# Reshaping a nanobody against a bacterial dTTP/UTP pyrophosphatase

The target, a bacterial dTTP/UTP pyrophosphatase: MDSLNLVLASASPRRRQLLASLGLACEVAPTHIDETPLPGEDPADYARRLAAEKAVAGAARHPPGRLLLAADTVVALGREILGKPADEQDAARMLRRLSGRTHEVHTAVAARQDDSTAMRLATTEVTFRSLRDSEIEAYVGSGEPLDKAGAYGIQGVAAIFVTRLSGSYSGVVGLPLCETAELLREFGVEVPGLATGGDA

The starting binder, a 120-residue nanobody: DVQLVESGGGLVQPGGSLRLSCAASGDIFRVVIMGWYRQAPGKQRELVATIGPLGSTNYADSVKGRFTISRDNAKNTVYLQMNSLRPEDTAVYYCNALKLFPRDGIRYYWGQGTLVTVSS

The two are predicted to dock like this:
């Protein structure tokens, strides 16, 4: 019954599904924050700042004692942050930028209970093969890229673009499960069925 | 490192106003959230308000509509304007800053606290 104290401060169905895959029940209570990058902000710092801001915003809306979990996922090509595309033309532009290159996906996870906060960052390198214009147009026309940073989702059809992934697959999806499990353990939450009574 | 100095606390009658200030100094690079917390006698410290680097704010339900957090980036100072004060607002108010670190992730810095007493 103690796992019912967990609040996911995210609207992402993927993050909810990833937590559910660990057997962790949660209340879903999305937060709204200003996601504008700071001038010259490093992409990893941006992801970490947004995860922290979401966790703090969530804490403001809940009674003491709730464990808030928040995350933010950022697609970066070098120092350029690739957000959600504005339209199909922008999605195609982003995919051409990613074509034949390695980019980084940063997912930060913040956990907060009362005035205690902890964080993990998972950075994953994702390599795309060269993409033909026709397959970019077909993929964009599917609608799948339009609500996703970097104009792609790795769980869908875009999986066929990926030749190499180094890091956390679940981090690219939206919640790095290894790092998340470690973070939750700091607050006394164990993955059901794998609990060992602490570090004994 | 980061030093936070609060000022502006004091004794005020119910319905009155106070303005708290918190000046940040030291190594403030990557301080990303500042805010105010309060602790009444015998209670846990609780969030009052936060403000992000671009001015985005959050408030505890108990203070919404009465308190306003703001920042002056040129002075590295955060303010809490407290209006329509109630006896329940009596507490030590702490300024807080959240700073990002590469390896440790996050660290909070706390001010010394300033006492606000709301009493007739």
């Amino acid at each position: 019954m103690d796992s019912l104290n967990l609040v996911l401060a995210s609207a992402s169905p993927r993050r909810r599904q990833l937590l559910a895959s660990l057997g962790l029940a949660c209340e879903v209570a999305p937060t709204h924050i200003d996601e504008t990058p700071l001038p010259g902000e490093d992409p990893a710092d941006y992801a970490r700042r947004l995860a922290a801001e979401k966790a703090v915003a969530g804490a403001a809306r809940h009674p003491p004692g709730r464990l808030l979990l928040a995350a933010d996922t950022v697609v970066a090509l070098g120092r350029e942050i690739l957000g959600k595309p504005a339209d199909e033309q922008d999605a195609a532009r982003m995919l051409r930028r990613l074509s034949g290159r390695t980019h980084e996906v940063h997912t930060a996870v913040a956990a907060r209970q009362d005035d205690s906060t902890a964080m993990r960052l998972a950075t994953t390198e994702v390599t795309f093969r060269s993409l033909r214009d026709s397959e970019i147009e077909a993929y964009v026309g599917s609608g799948e890229p339009l609500d996703k940073a970097g104009a792609y989702g790795i769980q869908g059809v875009a999986a066929i673009f990926v030749t190499r992934l180094s890091g956390s697959y679940s981090g690219v999806v939206g919640l790095p499960l290894c790092e998340t499990a470690e973070l939750l353990r700091e607050f006394g939450v164990e993955v059901p069925g794998l609990a060992t009574g602490g570090d004994a | 490192d980061v030093q936070l100095v609060e000022s502006g606390g004091g004794l005020v009658q119910p319905g009155g106003s106070l303005r708290l200030s918190c000046a940040a100094s030291g190594d403030i690079f990557r301080v990303v959230i500042m805010g105010w917390y309060r602790q009444a006698p015998g209670k846990q410290r609780e969030l009052v308000a936060t403000i992000g680097p671009l001015g985005s704010t959050n408030y505890a339900d108990s203070v919404k509509g009465r308190f306003t957090i703001s920042r002056d980036n040129a002075k590295n100072t955060v303010y809490l304007q407290m209006n329509s004060l109630r006896p329940e607002d009596t507490a030590v108010y702490y300024c807080n800053a959240l700073k990002l670190f590469p390896r440790d992730g996050i660290r909070y810095y706390w001010g010394q606290g300033t006492l606000v007493t709301v009493s007739s």

The site combined a helical stretch of the target, from Asp45 to Ala60, with strand residues such as Arg112, Thr117 and Met119 and the neighbouring loops. Numbering runs sequentially along each chain, without an antibody scheme.

At the start, the nanobody's CDR1 lay against the helix, CDR2 reached the target's Thr36 and Leu38, and CDR3 spanned Arg48 and the strands. The framework joined in around the target's Arg112 and Asp115.

All structures and binding changes here are computational predictions, not experimental observations. Each variant was built on the best design so far, the baseline, and compared with it.

## P102F

Predicted affinity rose with P102F in CDR3. Like the proline before it, Phe102 only grazed the target's Arg48, but the binder's Asp104 gained contact with the target's Leu121. Removing proline's backbone constraint may have let the loop settle differently. This variant became the baseline.

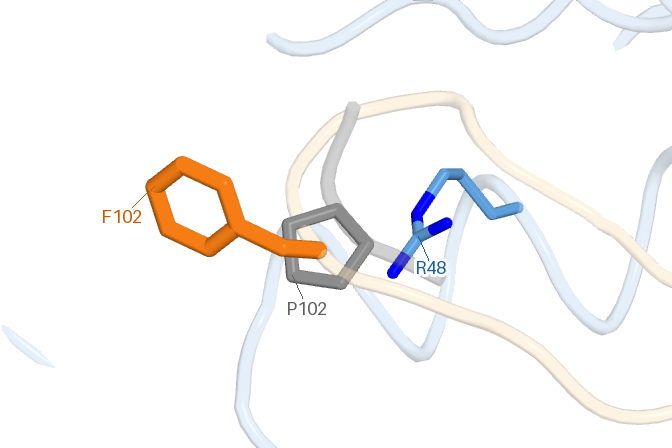
P102F beside the target's Arg48, with the old side chain gray, the new one orange and target residues blue. Only one of the repeated predictions is pictured each time, with dashes for its possible hydrogen bonds; a bond that most other predictions lack is treated as absent in the text.

## S56I/Y59I/Y108R

Combining S56I and Y59I in CDR2 with Y108R in CDR3 ranked far lower. The binder's Ser56 and Tyr59 had only brushed the target's Asp34 and Ala60, whereas Tyr108 had hydrogen-bonded to its Arg112 and Thr117. The variant could not be placed reliably on the target, so its contacts are unknown and no single replacement can be blamed.

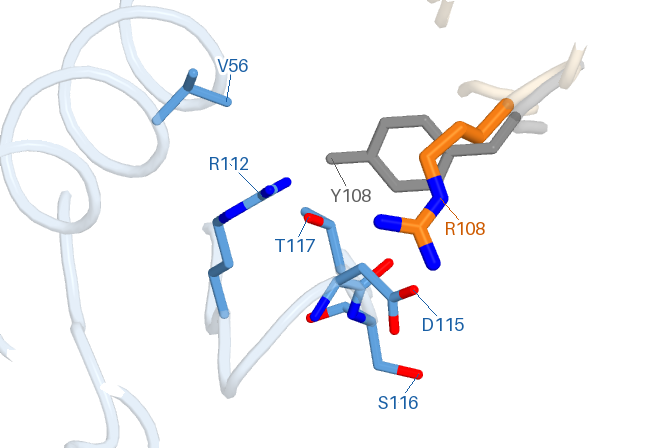
Y108R, with the variant laid onto the earlier pose, near the target's Arg112, Asp115 and Thr117.

## L54M/L98R/D104Y

Predicted affinity fell sharply with L54M in CDR2 plus L98R and D104Y in CDR3. In the baseline, Leu54 had rested against the target's Asp34, Thr36 and Leu38, Asp104 had met its Arg120 and Leu121, and Leu98 had no consistent partner. No trustworthy binding arrangement emerged, leaving the cause unresolved.

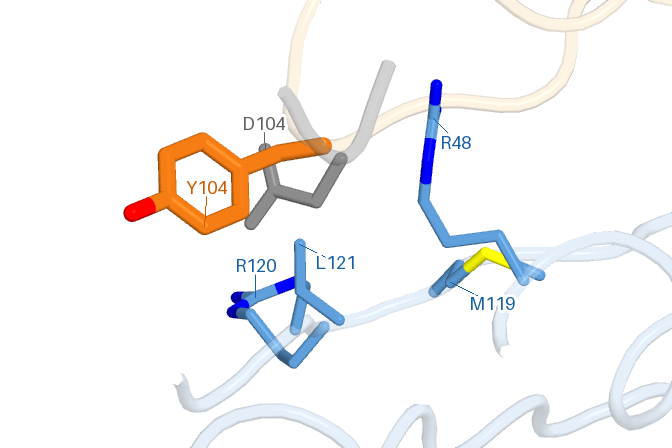
D104Y, with the variant laid onto the earlier pose, near the target's Arg48, Arg120 and Leu121.

## N58D

The CDR2 replacement N58D ranked much lower. Asn58 had lain against the target's Ala57 and Ala60. Aspartate kept Ala57 and formed a salt bridge with Arg61, but lost Ala60, while the binder's Asp104 let go of the target's Leu121. Holding a charge against an alanine-rich surface may have cost more than the salt bridge returned.

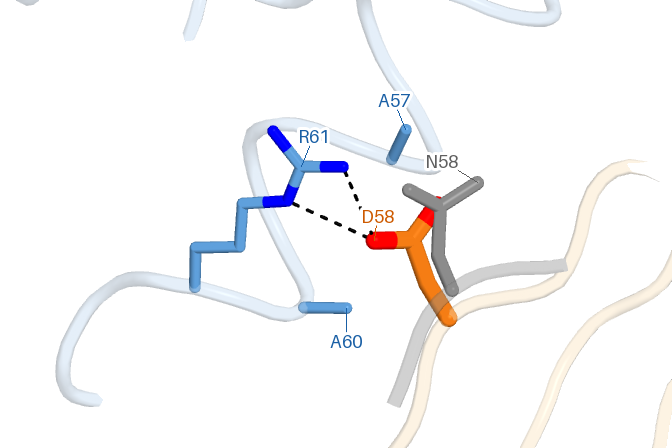
N58D with the target's Ala57, Ala60 and Arg61.

## Y108K

With Y108K in CDR3, predicted affinity fell. Tyrosine's hydrogen bonds to the target's Arg112 and Thr117 gave way to one with the backbone of Asp115, and the lysine's positive charge sat close to Arg112. The binder's framework Arg45 also lost its salt bridge to Asp115. Repulsion and that broken pairing plausibly contributed.

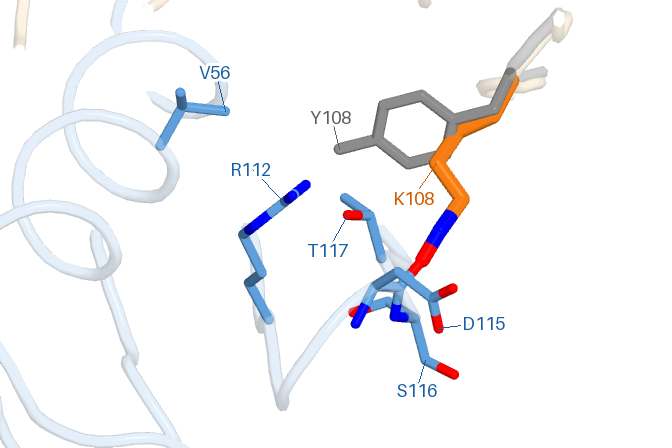
Y108K near the target's Arg112, Asp115 and Thr117.

## S56N

S56N in CDR2 ranked higher. Serine had scarcely reached the target's Asp34. Asparagine, longer and able both to donate and to accept hydrogen bonds, bonded to the Asp34 backbone and to the target's Glu53 while leaning against its Ile33. That bridge between loop and helix probably helped. The binder's Tyr37 also gained contact with the target's Asp115, and Asn56 was carried forward.

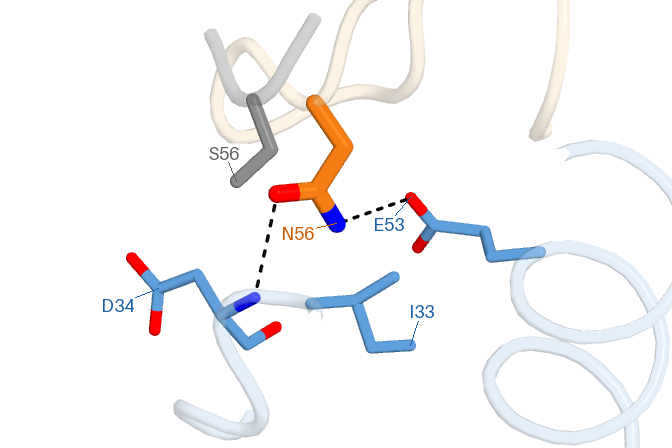
S56N among the target's Ile33, Asp34 and Glu53.

## P53R/F101L/R103G

Predicted affinity rose when P53R in CDR2 was joined by F101L and R103G in CDR3. Arg53 kept proline's contact with the target's Leu38 but not with Arg49. Leu101 and Gly103 preserved hydrogen bonds to the target's Arg48, which use the binder's backbone and so need no particular side chain. The binder's Arg30 lost some packing against the target's Asp45.

These contacts do not explain the gain, and no replacement can take the credit alone. All three entered the baseline.

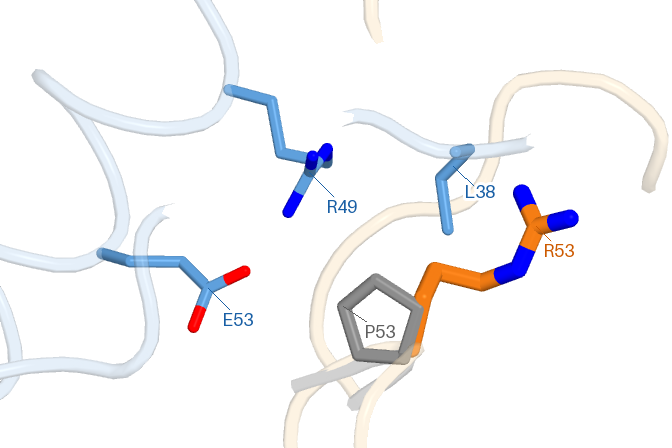
P53R with the target's Leu38, Arg49 and Glu53.

## T50K

T50K in CDR2 sent predicted affinity steeply down. Threonine had sat against the target's Val56, but lysine found no steady partner and the nanobody adopted a different pose. A long, charged side chain probably could not be accommodated against that nonpolar patch.

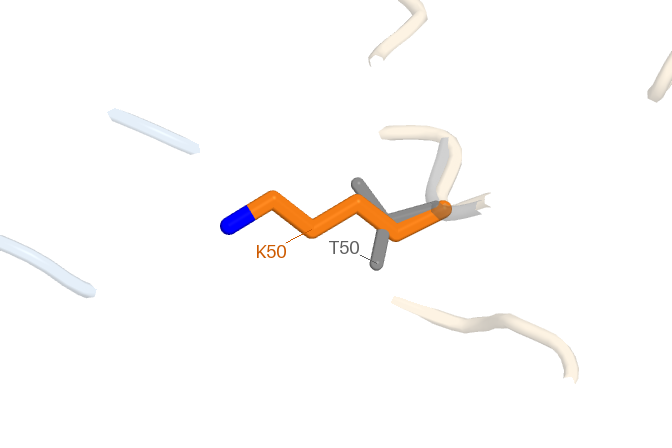
T50K, with the old binder laid onto the new pose and no target residue close enough to draw.

## N56Y

Back in CDR2, N56Y ranked lower. Tyrosine still touched the target's Ile33 and Asp34, and added packing and a backbone hydrogen bond at His32. However, asparagine's bonds to the Asp34 backbone and the target's Glu53 disappeared, as did contact between the binder's Asn58 and the target's Ala60. The compact amide seemed to suit this spot better than a wider-reaching ring.

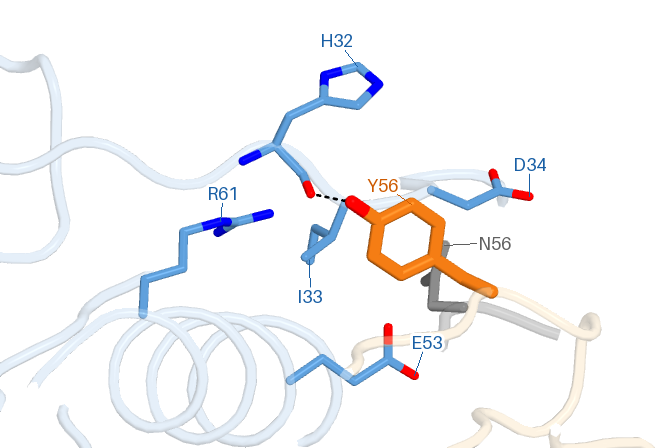
N56Y near the target's His32, Ile33, Asp34 and Glu53.

## L98Y/G103D/Y108D

The CDR3 combination L98Y/G103D/Y108D ranked far below the baseline. Unlike leucine, Tyr98 reached the target's Val56 and hydrogen-bonded to Arg112. But Asp103 lost glycine's backbone bond to the target's Arg48, which bonded to the binder's Asp104 backbone instead, and Asp108 traded tyrosine's partners for a faint touch on Asp115.

Elsewhere, the binder's Asn56 parted from the target's Asp34, and Tyr37 from Asp115. The disturbance was widespread and cannot be assigned to one replacement.

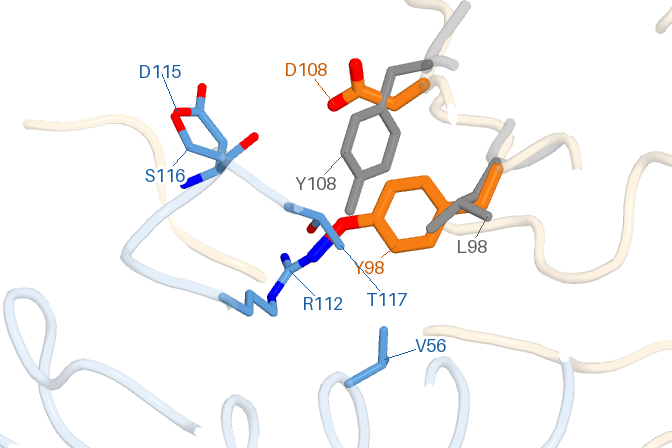
Y108D and L98Y near the target's Val56, Arg112, Asp115 and Thr117.

## G105Q

Predicted affinity held about level with G105Q in CDR3. Glutamine made the same backbone hydrogen bond to the target's Arg48 as glycine, and its side chain added no contact, suggesting that the main chain mattered here. The baseline kept Gly105.

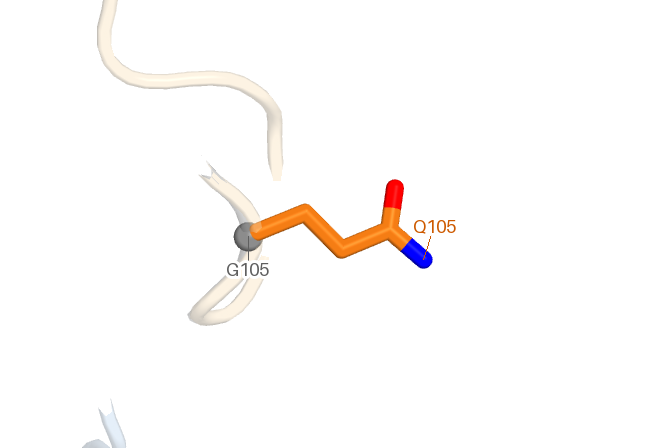
G105Q, with no target residue close enough to draw.

## D104I

D104I in CDR3 lowered predicted affinity. Aspartate had touched the target's Arg120 and Leu121, while isoleucine retained only Leu121. A branched hydrocarbon may be a poor match for a stretch of strand that presents polar backbone groups.

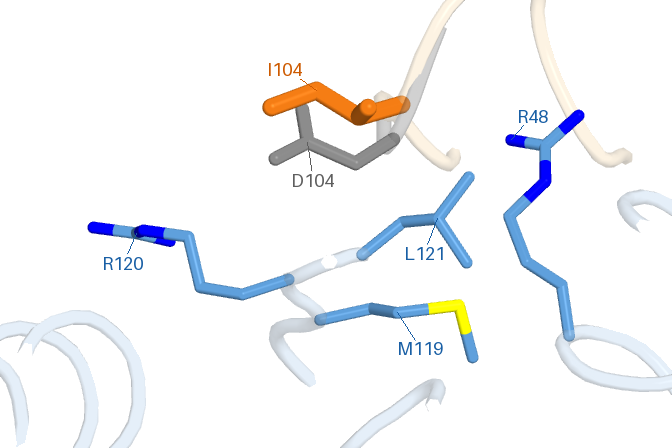
D104I near the target's Arg120 and Leu121.

## R53E

Reversing a CDR2 charge with R53E ranked lower. Both side chains touched the target's Leu38, but the binder's Asn56 now lost contact with the target's Ile33. An acid may be unwelcome near the target's own Glu53, although the contacts showed no direct repulsion.

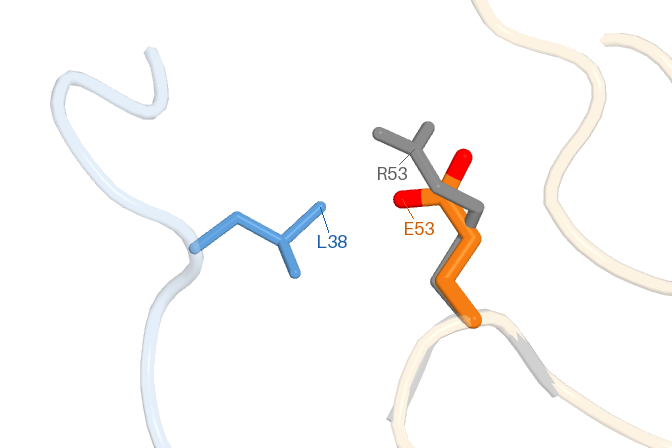
R53E beside the target's Leu38.

## D104Q

D104Q in CDR3 ranked about even with the baseline. Glutamine preserved aspartate's contacts with the target's Arg120 and Leu121 and added a hydrogen bond to the Leu121 backbone. The negative charge appeared dispensable, but the new bond brought no clear advantage, and Asp104 stayed.

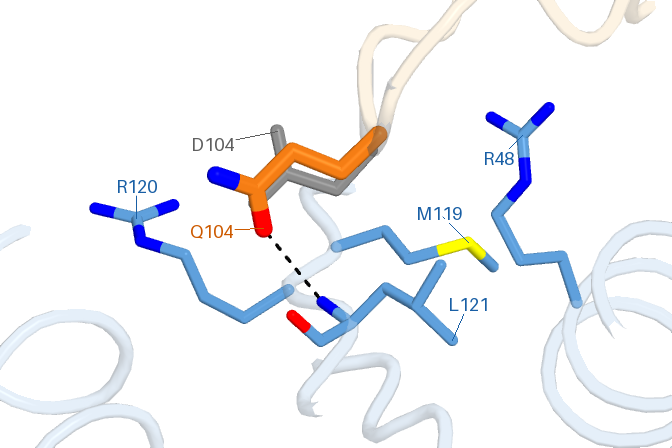
D104Q near the target's Arg120 and Leu121.

## D104K

Predicted affinity was essentially unchanged by D104K at the same position. Lysine gave up the target's Arg120 but touched Leu121 and hydrogen-bonded to its backbone. Since isoleucine had also lost Arg120, that loss alone was unlikely to explain its lower rank. Polarity, of either charge, looked more relevant. The baseline was retained.

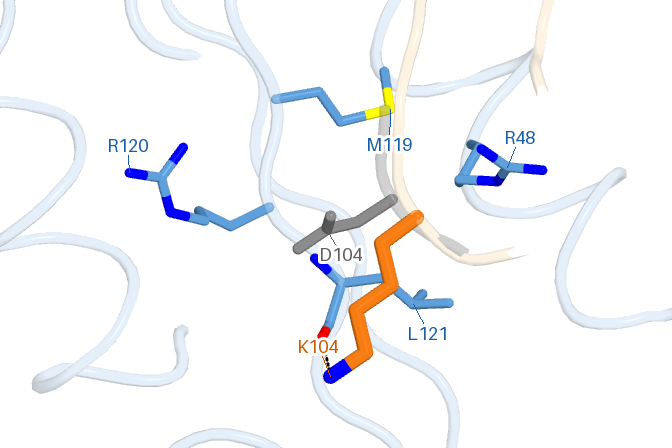
D104K near the target's Arg120 and Leu121.

## Y108S

Y108S in CDR3 raised predicted affinity. Serine surrendered tyrosine's hydrogen bonds to the target's Arg112 and Thr117 and merely skimmed Asp115, while the binder's Leu100 lost contact with the target's Arg49. The contacts do not account for the improvement, though a small, neutral residue might relieve crowding. Ser108 joined the baseline.

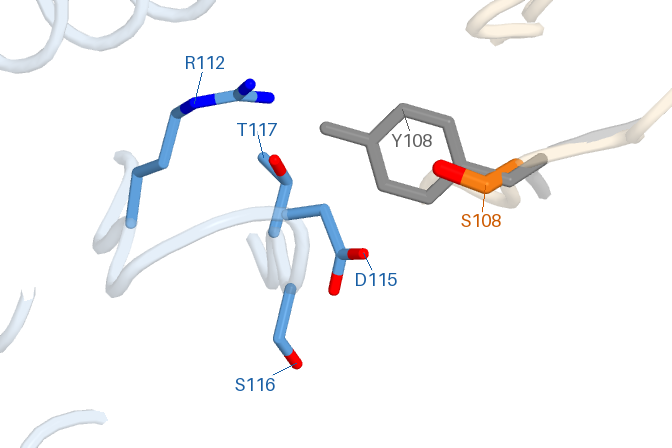
Y108S near the target's Arg112, Asp115 and Thr117.

## D104N

The CDR3 replacement D104N left the ranking much as it was. Asparagine lost aspartate's contact with the target's Arg120, but stayed against Leu121 and hydrogen-bonded to its backbone, as lysine had. This again suggested a tolerance for polar side chains, and Asp104 remained.

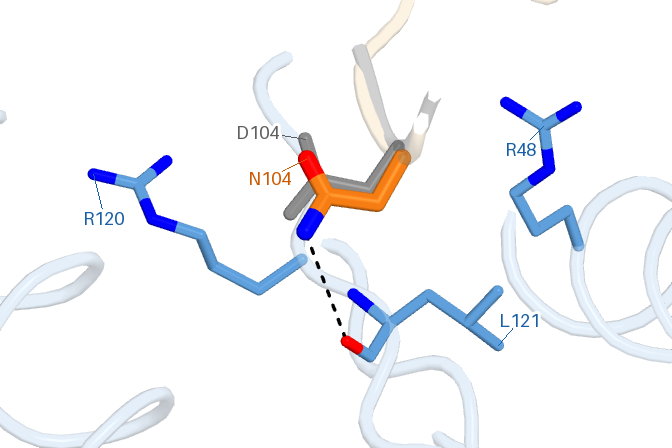
D104N near the target's Arg120 and Leu121.

## S108R

Predicted affinity dropped heavily with S108R in CDR3. Arginine reached much further than serine, contacting the target's Asp115 and Thr117 and hydrogen-bonding to the backbones of Asp114 and Asp115. Like lysine earlier, however, it put a positive charge beside the target's Arg112.

The binder's Leu100 regained the target's Arg49 but lost Asp45, while Tyr37 lost Asp115 and Asn58 lost Ala60. Repulsion and a disturbed fit probably outweighed the new bonds.

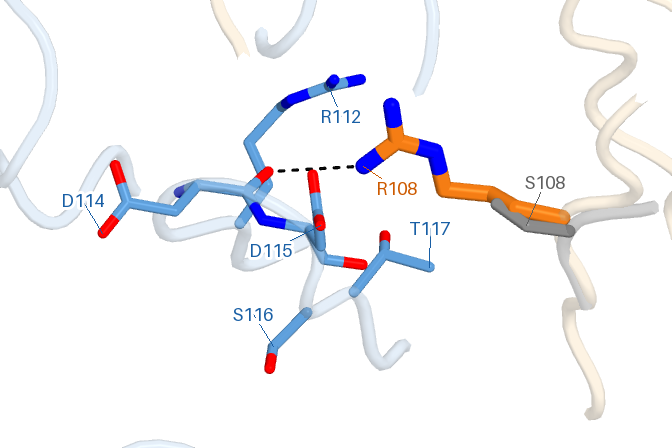
S108R near the target's Arg112, Asp114, Asp115 and Thr117.

## The final design

The best design overall carried P53R/S56N/F101L/P102F/R103G/Y108S. It ranked far higher than the starting nanobody, and its interface was predicted with confidence.

Its sequence: DVQLVESGGGLVQPGGSLRLSCAASGDIFRVVIMGWYRQAPGKQRELVATIGRLGNTNYADSVKGRFTISRDNAKNTVYLQMNSLRPEDTAVYYCNALKLLFGDGIRSYWGQGTLVTVSS

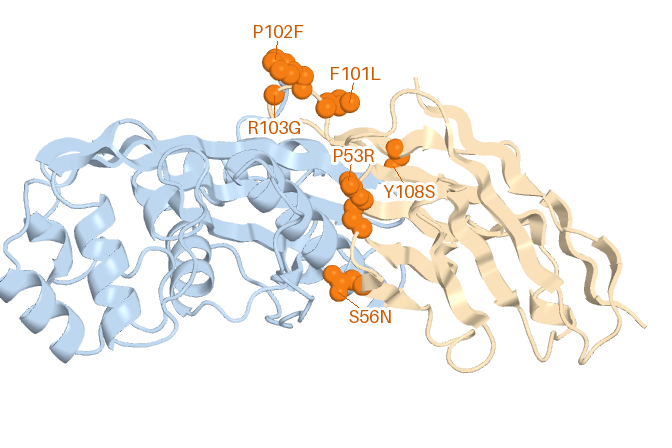
The final complex, with the target pale blue, the binder pale orange and side chains that differ from the start as orange spheres.

## What this target wants from a binder

Along the helix, the predictions favored compact, uncharged partners: the binder's Thr50 against Val56, and Asn58 against Ala57 and Ala60. Asn56, hydrogen-bonded to the target's Glu53, outranked both serine and tyrosine. Beside the target's Leu38, arginine was preferred to glutamate at binder position 53.

In CDR3, the backbones of residues 101, 103 and 105 held the target's Arg48, with hydrophobic Leu100 and Ile106 against its Met119. The predictions favored phenylalanine over proline at 102, a polar residue at 104, and small, neutral serine at 108.

The binder's Val32, Ile33 and Leu47 supplied further nonpolar contact with the helix, and Trp110 met the target's Asp115. Salt bridges joined the binder's Arg30 and Arg45 to the target's Asp45 and Asp115, and Tyr37 hydrogen-bonded to Arg112. None of these binder positions was varied, so their preferences remain untested.

The predictions argued against lysine at binder position 50, acids at 53 and 58, isoleucine at 104, and especially a positive charge at 108 beside the target's Arg112. A new salt bridge or hydrogen bond was not enough to raise predicted affinity when the surrounding fit suffered.